Substitutions in an antibody Fv modelled against a bacterial B12-binding domain

The target was a bacterial B12-binding domain-containing protein, of which the sequence used may be a single domain. Its site was largely helical, with acidic and nonpolar side chains, and took in a connecting loop and the end of the chain.

Target sequence: MADFGGMQDAFVHCDQDKLVGLVNAALSEDTPAIDILNQGLIAGMDIVGEKMDNGDMFIPEVLMSARAMEAYVKF

Starting Fv: VH: QVQLQQSGAELVRPGTSVKVSCKASGYTFTDYLMEWIKQRPGQGLEWIGVIDPLFGYTNYNEKFRVKATLTADKSSSTAYMQLSSLTSDDSAVYFCARSGFRYWGQGTLVTVSA VL: DIVMTQAAPSVPVTPGESVSISCRSSKSVEEEDGINILFWFLQRPGQSPQVLIYRISNRASGVPDRFSGSGSGTAFTLRISRVEAEDVGVYYCMQLVESPITFGSGTRLEIK

Predicted structure:
Amino acid sequence: MADFGGMQDAFVHCDQDKLVGLVNAALSEDTPAIDILNQGLIAGMDIVGEKMDNGDMFIPEVLMSARAMEAYVKF
Amino acid sequence: QVQLQQSGAELVRPGTSVKVSCKASGYTFTDYLMEWIKQRPGQGLEWIGVIDPLFGYTNYNEKFRVKATLTADKSSSTAYMQLSSLTSDDSAVYFCARSGFRYWGQGTLVTVSA
Amino acid sequence: DIVMTQAAPSVPVTPGESVSISCRSSKSVEEEDGINILFWFLQRPGQSPQVLIYRISNRASGVPDRFSGSGSGTAFTLRISRVEAEDVGVYYCMQLVESPITFGSGTRLEIK
Repeated sequence: MADFGGMQDAFVHCDQDKLVGLVNAALSEDTPAIDILNQGLIAGMDIVGEKMDNGDMFIPEVLMSARAMEAYVKF
Repeated sequence: QVQLQQSGAELVRPGTSVKVSCKASGYTFTDYLMEWIKQRPGQGLEWIGVIDPLFGYTNYNEKFRVKATLTADKSSSTAYMQLSSLTSDDSAVYFCARSGFRYWGQGTLVTVSA
Repeated sequence: DIVMTQAAPSVPVTPGESVSISCRSSKSVEEEDGINILFWFLQRPGQSPQVLIYRISNRASGVPDRFSGSGSGTAFTLRISRVEAEDVGVYYCMQLVESPITFGSGTRLEIK
């Protein structure tokens, strides 16, 4: 039901609107918030961090991904 | 069996504060967000805000940002909403609801009377 | 803020007949590639709201199949076939697309 893979992908591409939409969809389906956090948001941050470690992303792009975490908290 | 049990009705004077509680049972309290909703008589529903009981993060409807303060106590599995500087406009039934909106408390009537 | 409009404050119905309740949003709730987060609630007299429909057309657990939801973009409909006495109450739509969460003004279903 919850699209955790889509949340992780939205992190990698810094797509805040898509991330918020997927988080709200998961919440509307009675998905535990802890699952959204761990499997969607934190897992997405791990992917972003791995790519930064491999030189795939610049610091501004990592900061944009961190702002998606703030969008989860707002809900 | 999920249950949200709210504190009883309050009759209070203008300018004071009130704290409404919402005790959760039947699930892991910190796994879900807790929503708060206002319903004035003859009027519809207004979203007040939400709290993440695991971390204490909150997000408020700007209309209520000064009026309401949401907190949670993990040890008692209880969410709280405090309303400050009460006026007659704050007279309403207040609900807590678990994220997903499948489970609601029974509502707490707050009456602000001079 | 997204404004949710329920144009009819009340709808009278004869038991056994069907009724439709409308809800419109001031902004499309489909902006995320077909992700539509529109709920319908029923609040019976003296009770807390109860979710009937989530994400436009999905019935919540225990909701009879005579309740159905439809719509897209900015226009949404709750249809109740074979209305029963227990269906009396106020029906609200709600969006969970963006903060703040907002509800429609409500439509009261009344038995004639």

Antibody residues are marked HC (heavy chain) or LC (light chain) and numbered sequentially along each chain. All structures and binding effects were computed, and only experiments could confirm them. Each step was compared with the baseline, the best design up to that point.

The first step, HC S99V/LC V97T, ranked lower than the starting design. HC Val99 packed on target Leu27, which the serine had only grazed, and LC Thr97 gained a backbone hydrogen bond to target Asn24. However, LC Leu96 stopped packing on Asn24, a loss that may have outweighed these gains. The pair was dropped.

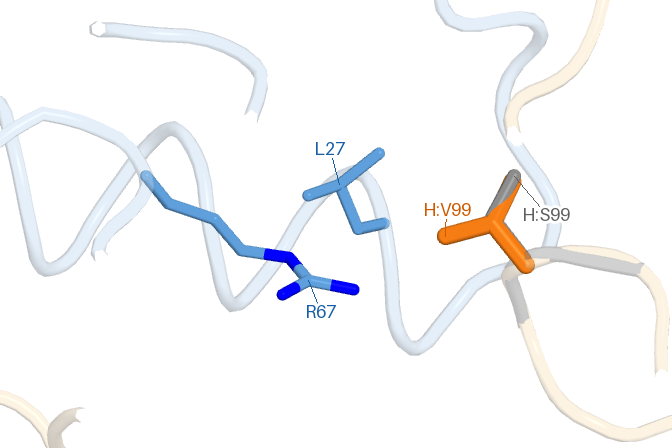
HC S99V near target Leu27 and Arg67, with the old side chain gray, the new one orange and target residues blue. The close-ups each come from a single predicted structure, whose polar contacts are dashed; a bond that most other predictions lack is treated as absent in the text.

LC I37F was predicted to be strongly deleterious. In CDR-L1, the isoleucine had rested against the target helix at Asn24 and Ala25. The variant could not be placed reliably, perhaps because a rigid ring was too bulky there.

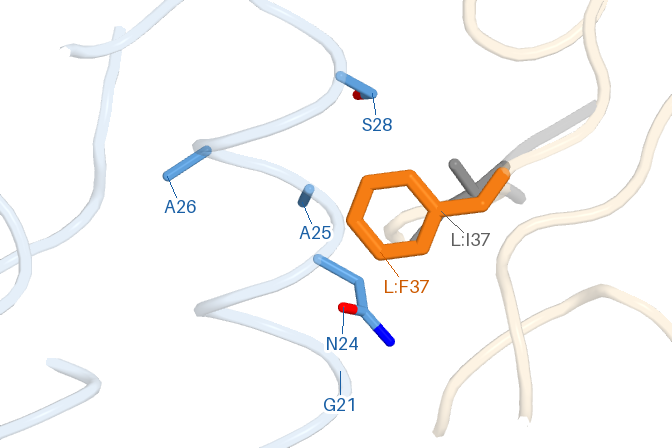
LC I37F with target Gly21, Asn24, Ala25 and Ser28.

With LC L96Y, the modelled interaction became stronger. The CDR-L3 leucine had packed on target Asn24 and Ser28, with a backbone hydrogen bond to Asn24. Tyrosine packed on Asn24 and Leu27 instead, plausibly covering more nonpolar surface with its ring. This became the baseline.

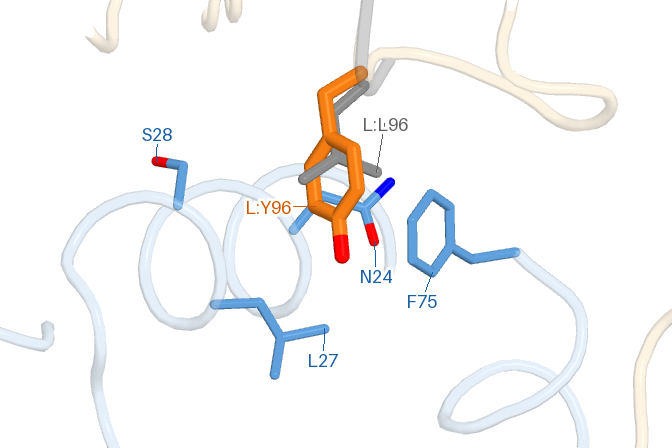
LC L96Y with target Asn24, Leu27, Ser28 and Phe75.

LC D33E ranked far lower. The CDR-L1 aspartate had formed a salt bridge with target Lys18, while lying near the like charge of target Asp15. Glutamate kept the charge but reached further, which may have upset that balance; no dependable complex emerged to show how.

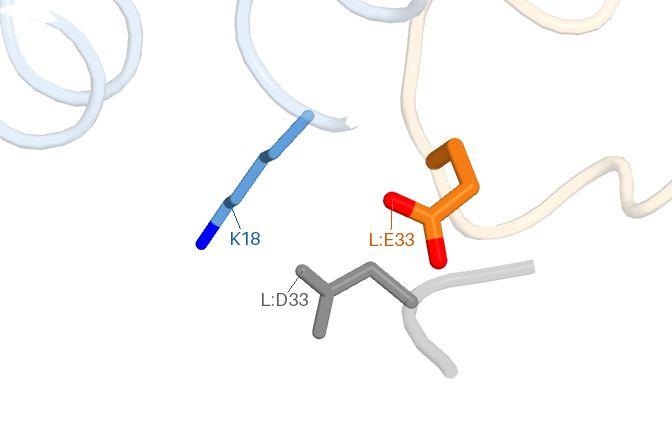
LC D33E beside target Lys18.

HC E35D/LC D33Q was also expected to hurt greatly, and its binding mode was unresolved. Neutral glutamine could not retain the salt bridge to target Lys18. HC Glu35, in CDR-H1, had made no stable target contact, so the effect of shortening it was unclear.

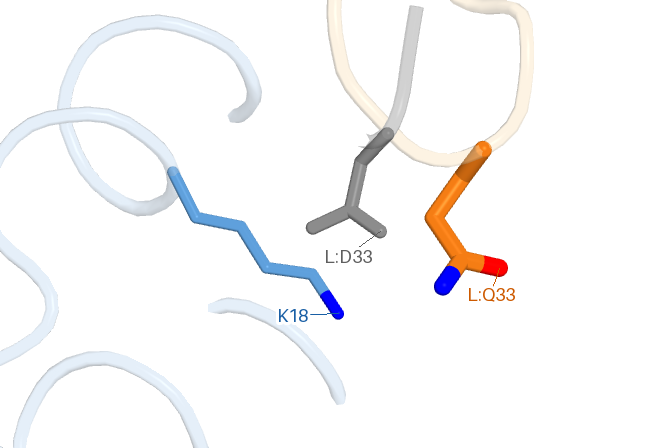
LC D33Q beside target Lys18.

The prediction for LC V97P was sharply unfavorable, with no reliable placement. In the baseline, this CDR-L3 valine made a backbone hydrogen bond to target Asn24. Proline lacks an amide hydrogen and restricts the backbone, either of which could have disturbed the loop.

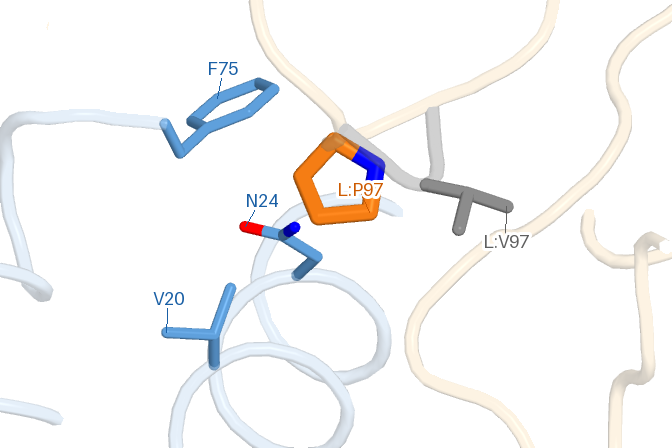
LC V97P with target Val20, Asn24 and Phe75.

LC Y54I ranked well below the baseline. This framework tyrosine had packed on target Glu29, and a shorter, branched side chain probably could not replace its flat face, although the complex was too uncertain to inspect.

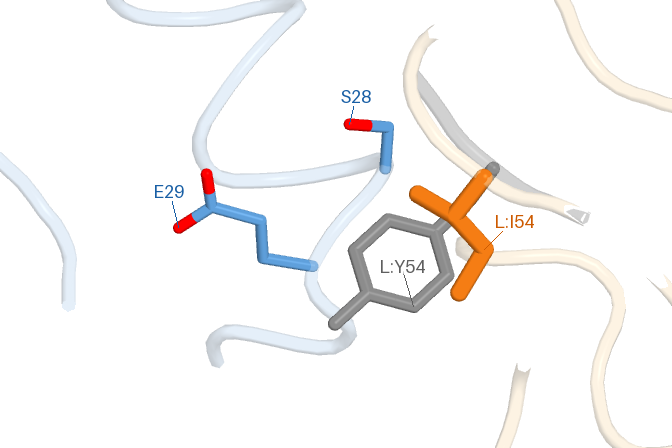
LC Y54I with target Ser28 and Glu29.

LC I35L/Y54K made the modelled interaction much weaker. Leucine preserved the CDR-L1 packing on target Gly21 and Leu22, but lysine scarcely reached target Glu29, despite its opposite charge. LC Tyr96 gained contact with target Ser28, while HC Arg102 lost its hydrogen bond there and LC Arg55 left target Ala25. Together with Y54I, this suggested that the ring mattered.

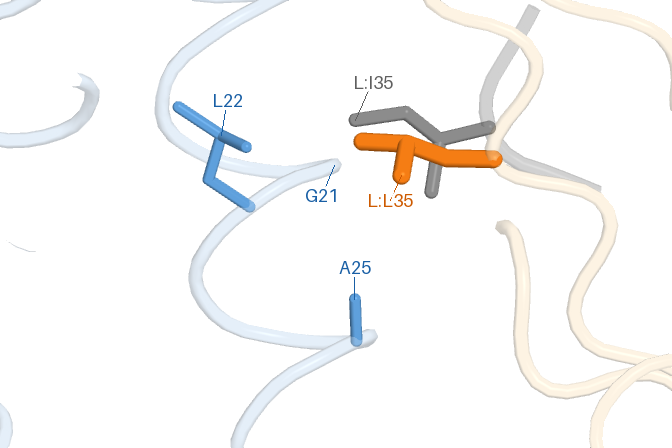
LC I35L with target Gly21, Leu22 and Ala25.

HC N59Q/LC F39Y was predicted to be highly deleterious and gave no credible complex. HC Asn59, in CDR-H2, had hydrogen-bonded to the backbone of target Lys74, and LC Phe39 had packed on target Ser28. Either the longer amide or the added hydroxyl could have crowded its partner.

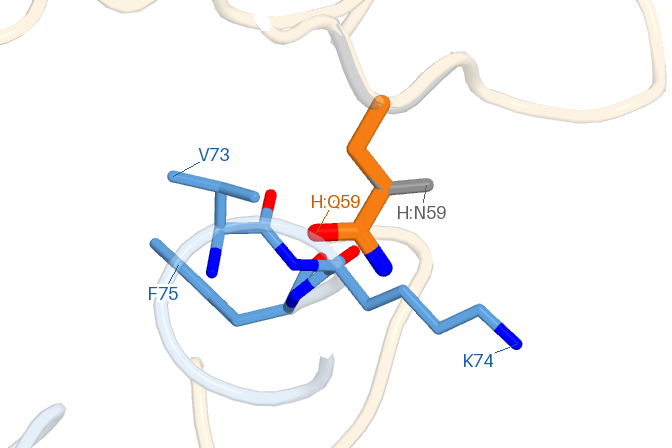
HC N59Q with target Val73, Lys74 and Phe75.

HC D31N/LC S99M was predicted to be neutral and was not kept. In CDR-H1, asparagine retained the packing on target Ile34 and the backbone-to-backbone hydrogen bonds with Ala33 and Ile34, which need no side-chain charge. LC Met99, in CDR-L3, traded the serine's contact with target Phe75 for one with Arg67.

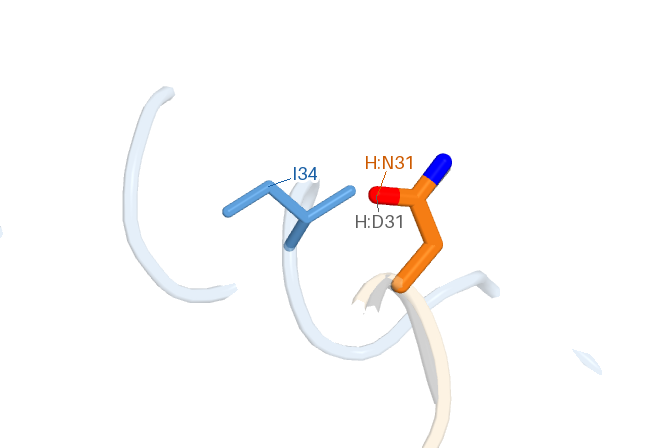
HC D31N beside target Ile34.

HC Y57K fell far down the ranking and left the binding mode undefined. The CDR-H2 tyrosine had covered target Val73, a nonpolar side chain presumably ill suited to a flexible, charged partner.

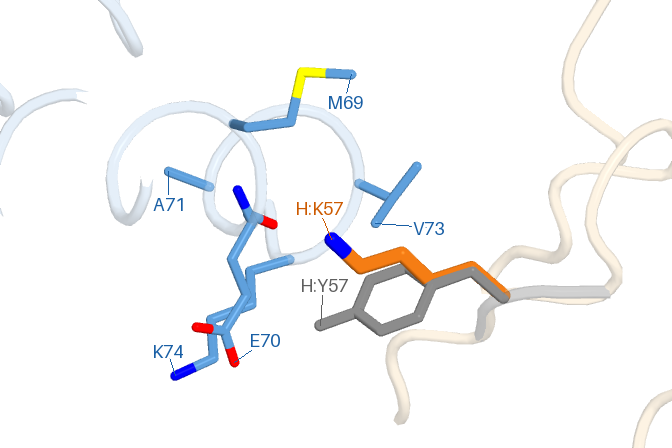
HC Y57K with target Met69, Val73 and Lys74.

LC I37F, now made alongside LC Tyr96, was again expected to hurt severely. The isoleucine had still packed on target Asn24 and Ala25, and the ring again gave no trustworthy placement, consistent with limited room.

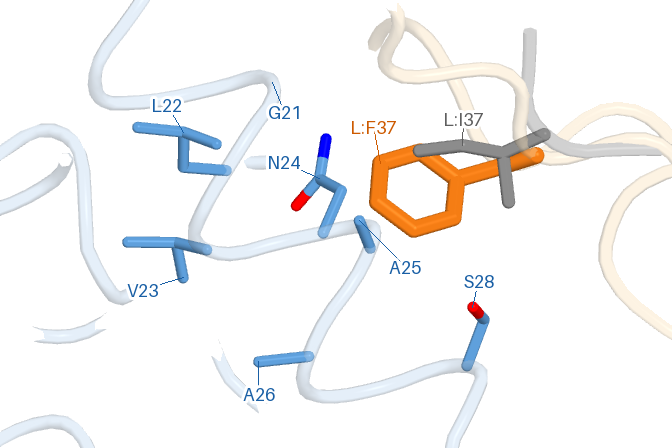
LC I37F with the target stretch from Gly21 to Ala26, and Ser28.

HC R98T/LC S99L ranked much lower, without a well-defined complex. Threonine could not reproduce the CDR-H3 arginine's salt bridge to target Asp30, and leucine added bulk where LC Ser99 met target Phe75. The lost charge pair was a plausible cause, but was not tested alone.

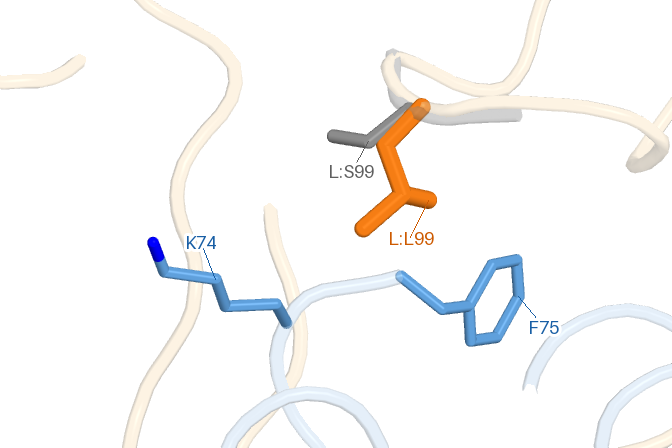
LC S99L with target Lys74 and Phe75.

For HC D31W/G100V, a large deleterious effect was predicted. HC Asp31 had lain backbone to backbone with target Ala33 and Ile34, while HC Gly100, in CDR-H3, had skimmed Leu27, Ser28 and Asp30. Either enlargement might have prevented this close approach, and no convincing complex was obtained.

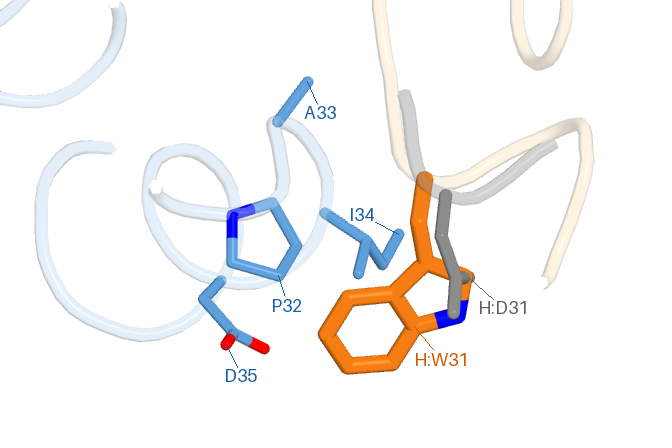
HC D31W with target Pro32, Ala33, Ile34 and Asp35.

HC E35K/LC D33E was predicted to be beneficial and became the baseline. Where the glutamate had made no lasting contact, HC Lys35 hydrogen-bonded to the backbone of target Phe75. HC Trp47 now packed on Phe75, and HC Val50 and Asn59 engaged target Val73, although HC Leu33 and LC Arg55 lost packing on target Leu27 and Glu29, respectively. LC Glu33 still touched target Lys18, without the salt bridge. Because D33E alone had ranked far lower on the same baseline, the gain pointed to the lysine, whose charge may have suited the target's C-terminus.

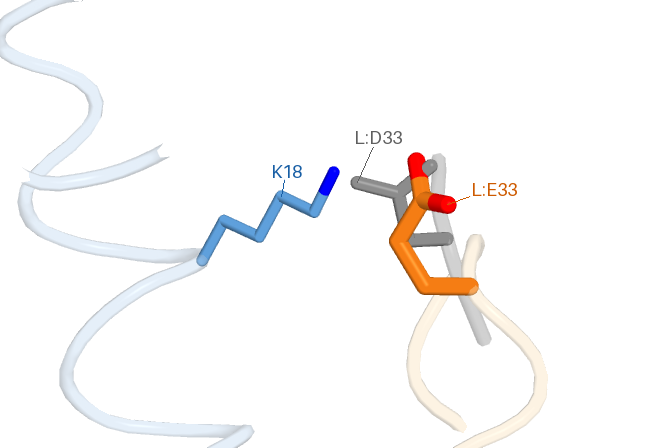
LC D33E beside target Lys18.

HC L33F/LC E98G ranked higher and was carried forward. In CDR-H1, the leucine had packed only on target Ala33, whereas phenylalanine also reached Leu27, Tyr72 and Val73. LC position 98 merely brushed target Phe75 before and after. Better filling of a nonpolar patch was the likelier explanation, though removing a charge or loosening CDR-L3 may have contributed.

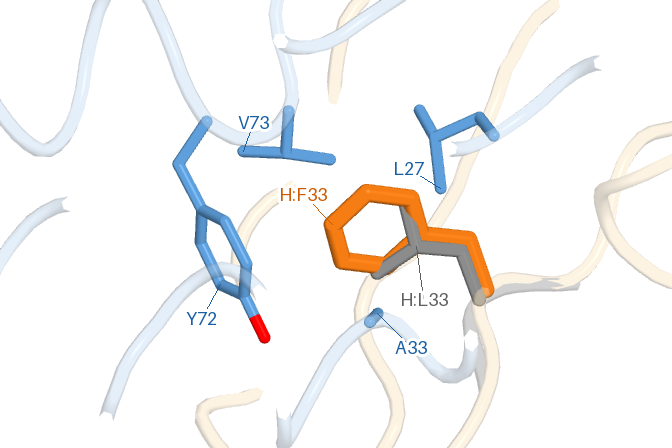
HC L33F with target Leu27, Ala33, Tyr72 and Val73.

LC I35V/S99I weakened the modelled interaction and was discarded. The smaller valine lost target Leu22 and hardly met Gly21, while LC Ile99 added target Lys74 to the serine's contact with Phe75. HC Asn59 shifted its hydrogen bond from target Val73 to Lys74, and LC Tyr96 lost its bond to the Phe75 backbone. Either substitution could have been responsible.

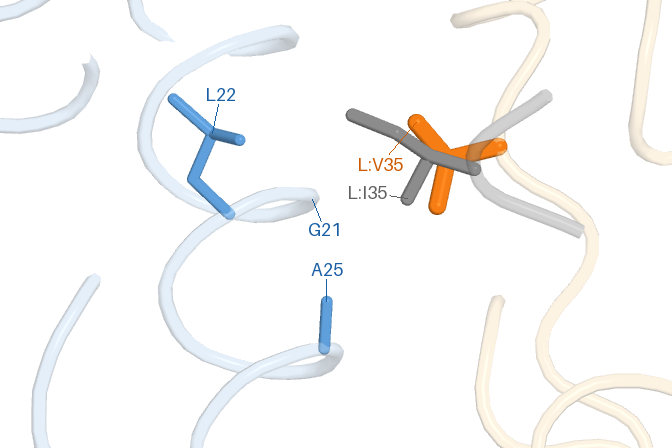
LC I35V with target Gly21, Leu22 and Ala25.

The best design overall carried HC L33F/E35K and LC D33E/L96Y/E98G. It ranked far above the start, with a confidently predicted interface.

Final Fv: VH: QVQLQQSGAELVRPGTSVKVSCKASGYTFTDYFMKWIKQRPGQGLEWIGVIDPLFGYTNYNEKFRVKATLTADKSSSTAYMQLSSLTSDDSAVYFCARSGFRYWGQGTLVTVSA VL: DIVMTQAAPSVPVTPGESVSISCRSSKSVEEEEGINILFWFLQRPGQSPQVLIYRISNRASGVPDRFSGSGSGTAFTLRISRVEAEDVGVYYCMQYVGSPITFGSGTRLEIK

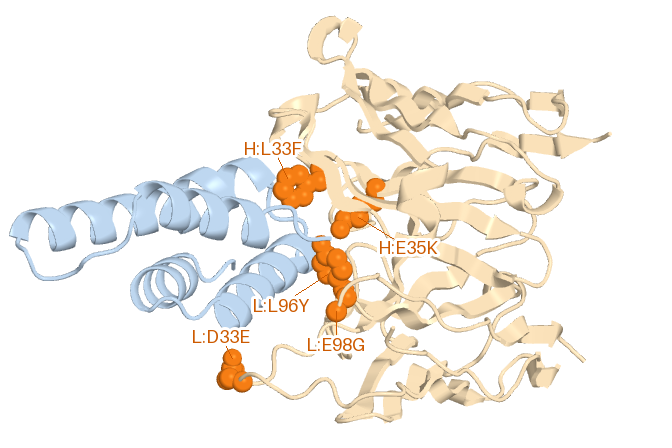
The final complex, with the target pale blue, the Fv pale orange and side chains differing from the start as orange spheres.

Overall, the predictions favored aromatic side chains on the target's nonpolar surface: HC Phe33 against Leu27, Ala33, Tyr72 and Val73, HC Tyr57 on Val73, and LC Tyr96 between Asn24 and Phe75. HC Lys35 and Asn59 supplied hydrogen bonds to the backbone at the target's end, a feature that could differ if the natural chain continues past Phe75. The acidic patch was met by HC Arg98 at target Asp30, and by LC Arg55 and the ring of LC Tyr54 at target Glu29.

Along the helix from target Gly21 to Ala25, the models preferred isoleucine at LC positions 35 and 37, and HC position 31 accepted either aspartate or asparagine for its backbone pairing. They disfavored a ring at LC 37, proline at LC 97, loss of the tyrosines at LC 54 or HC 57, and replacement of LC Asp33 without HC Lys35. Added bulk at HC 31, 59 and 100 or LC 39, and loss of HC Arg98, also appeared best avoided, though these were tested only in pairs.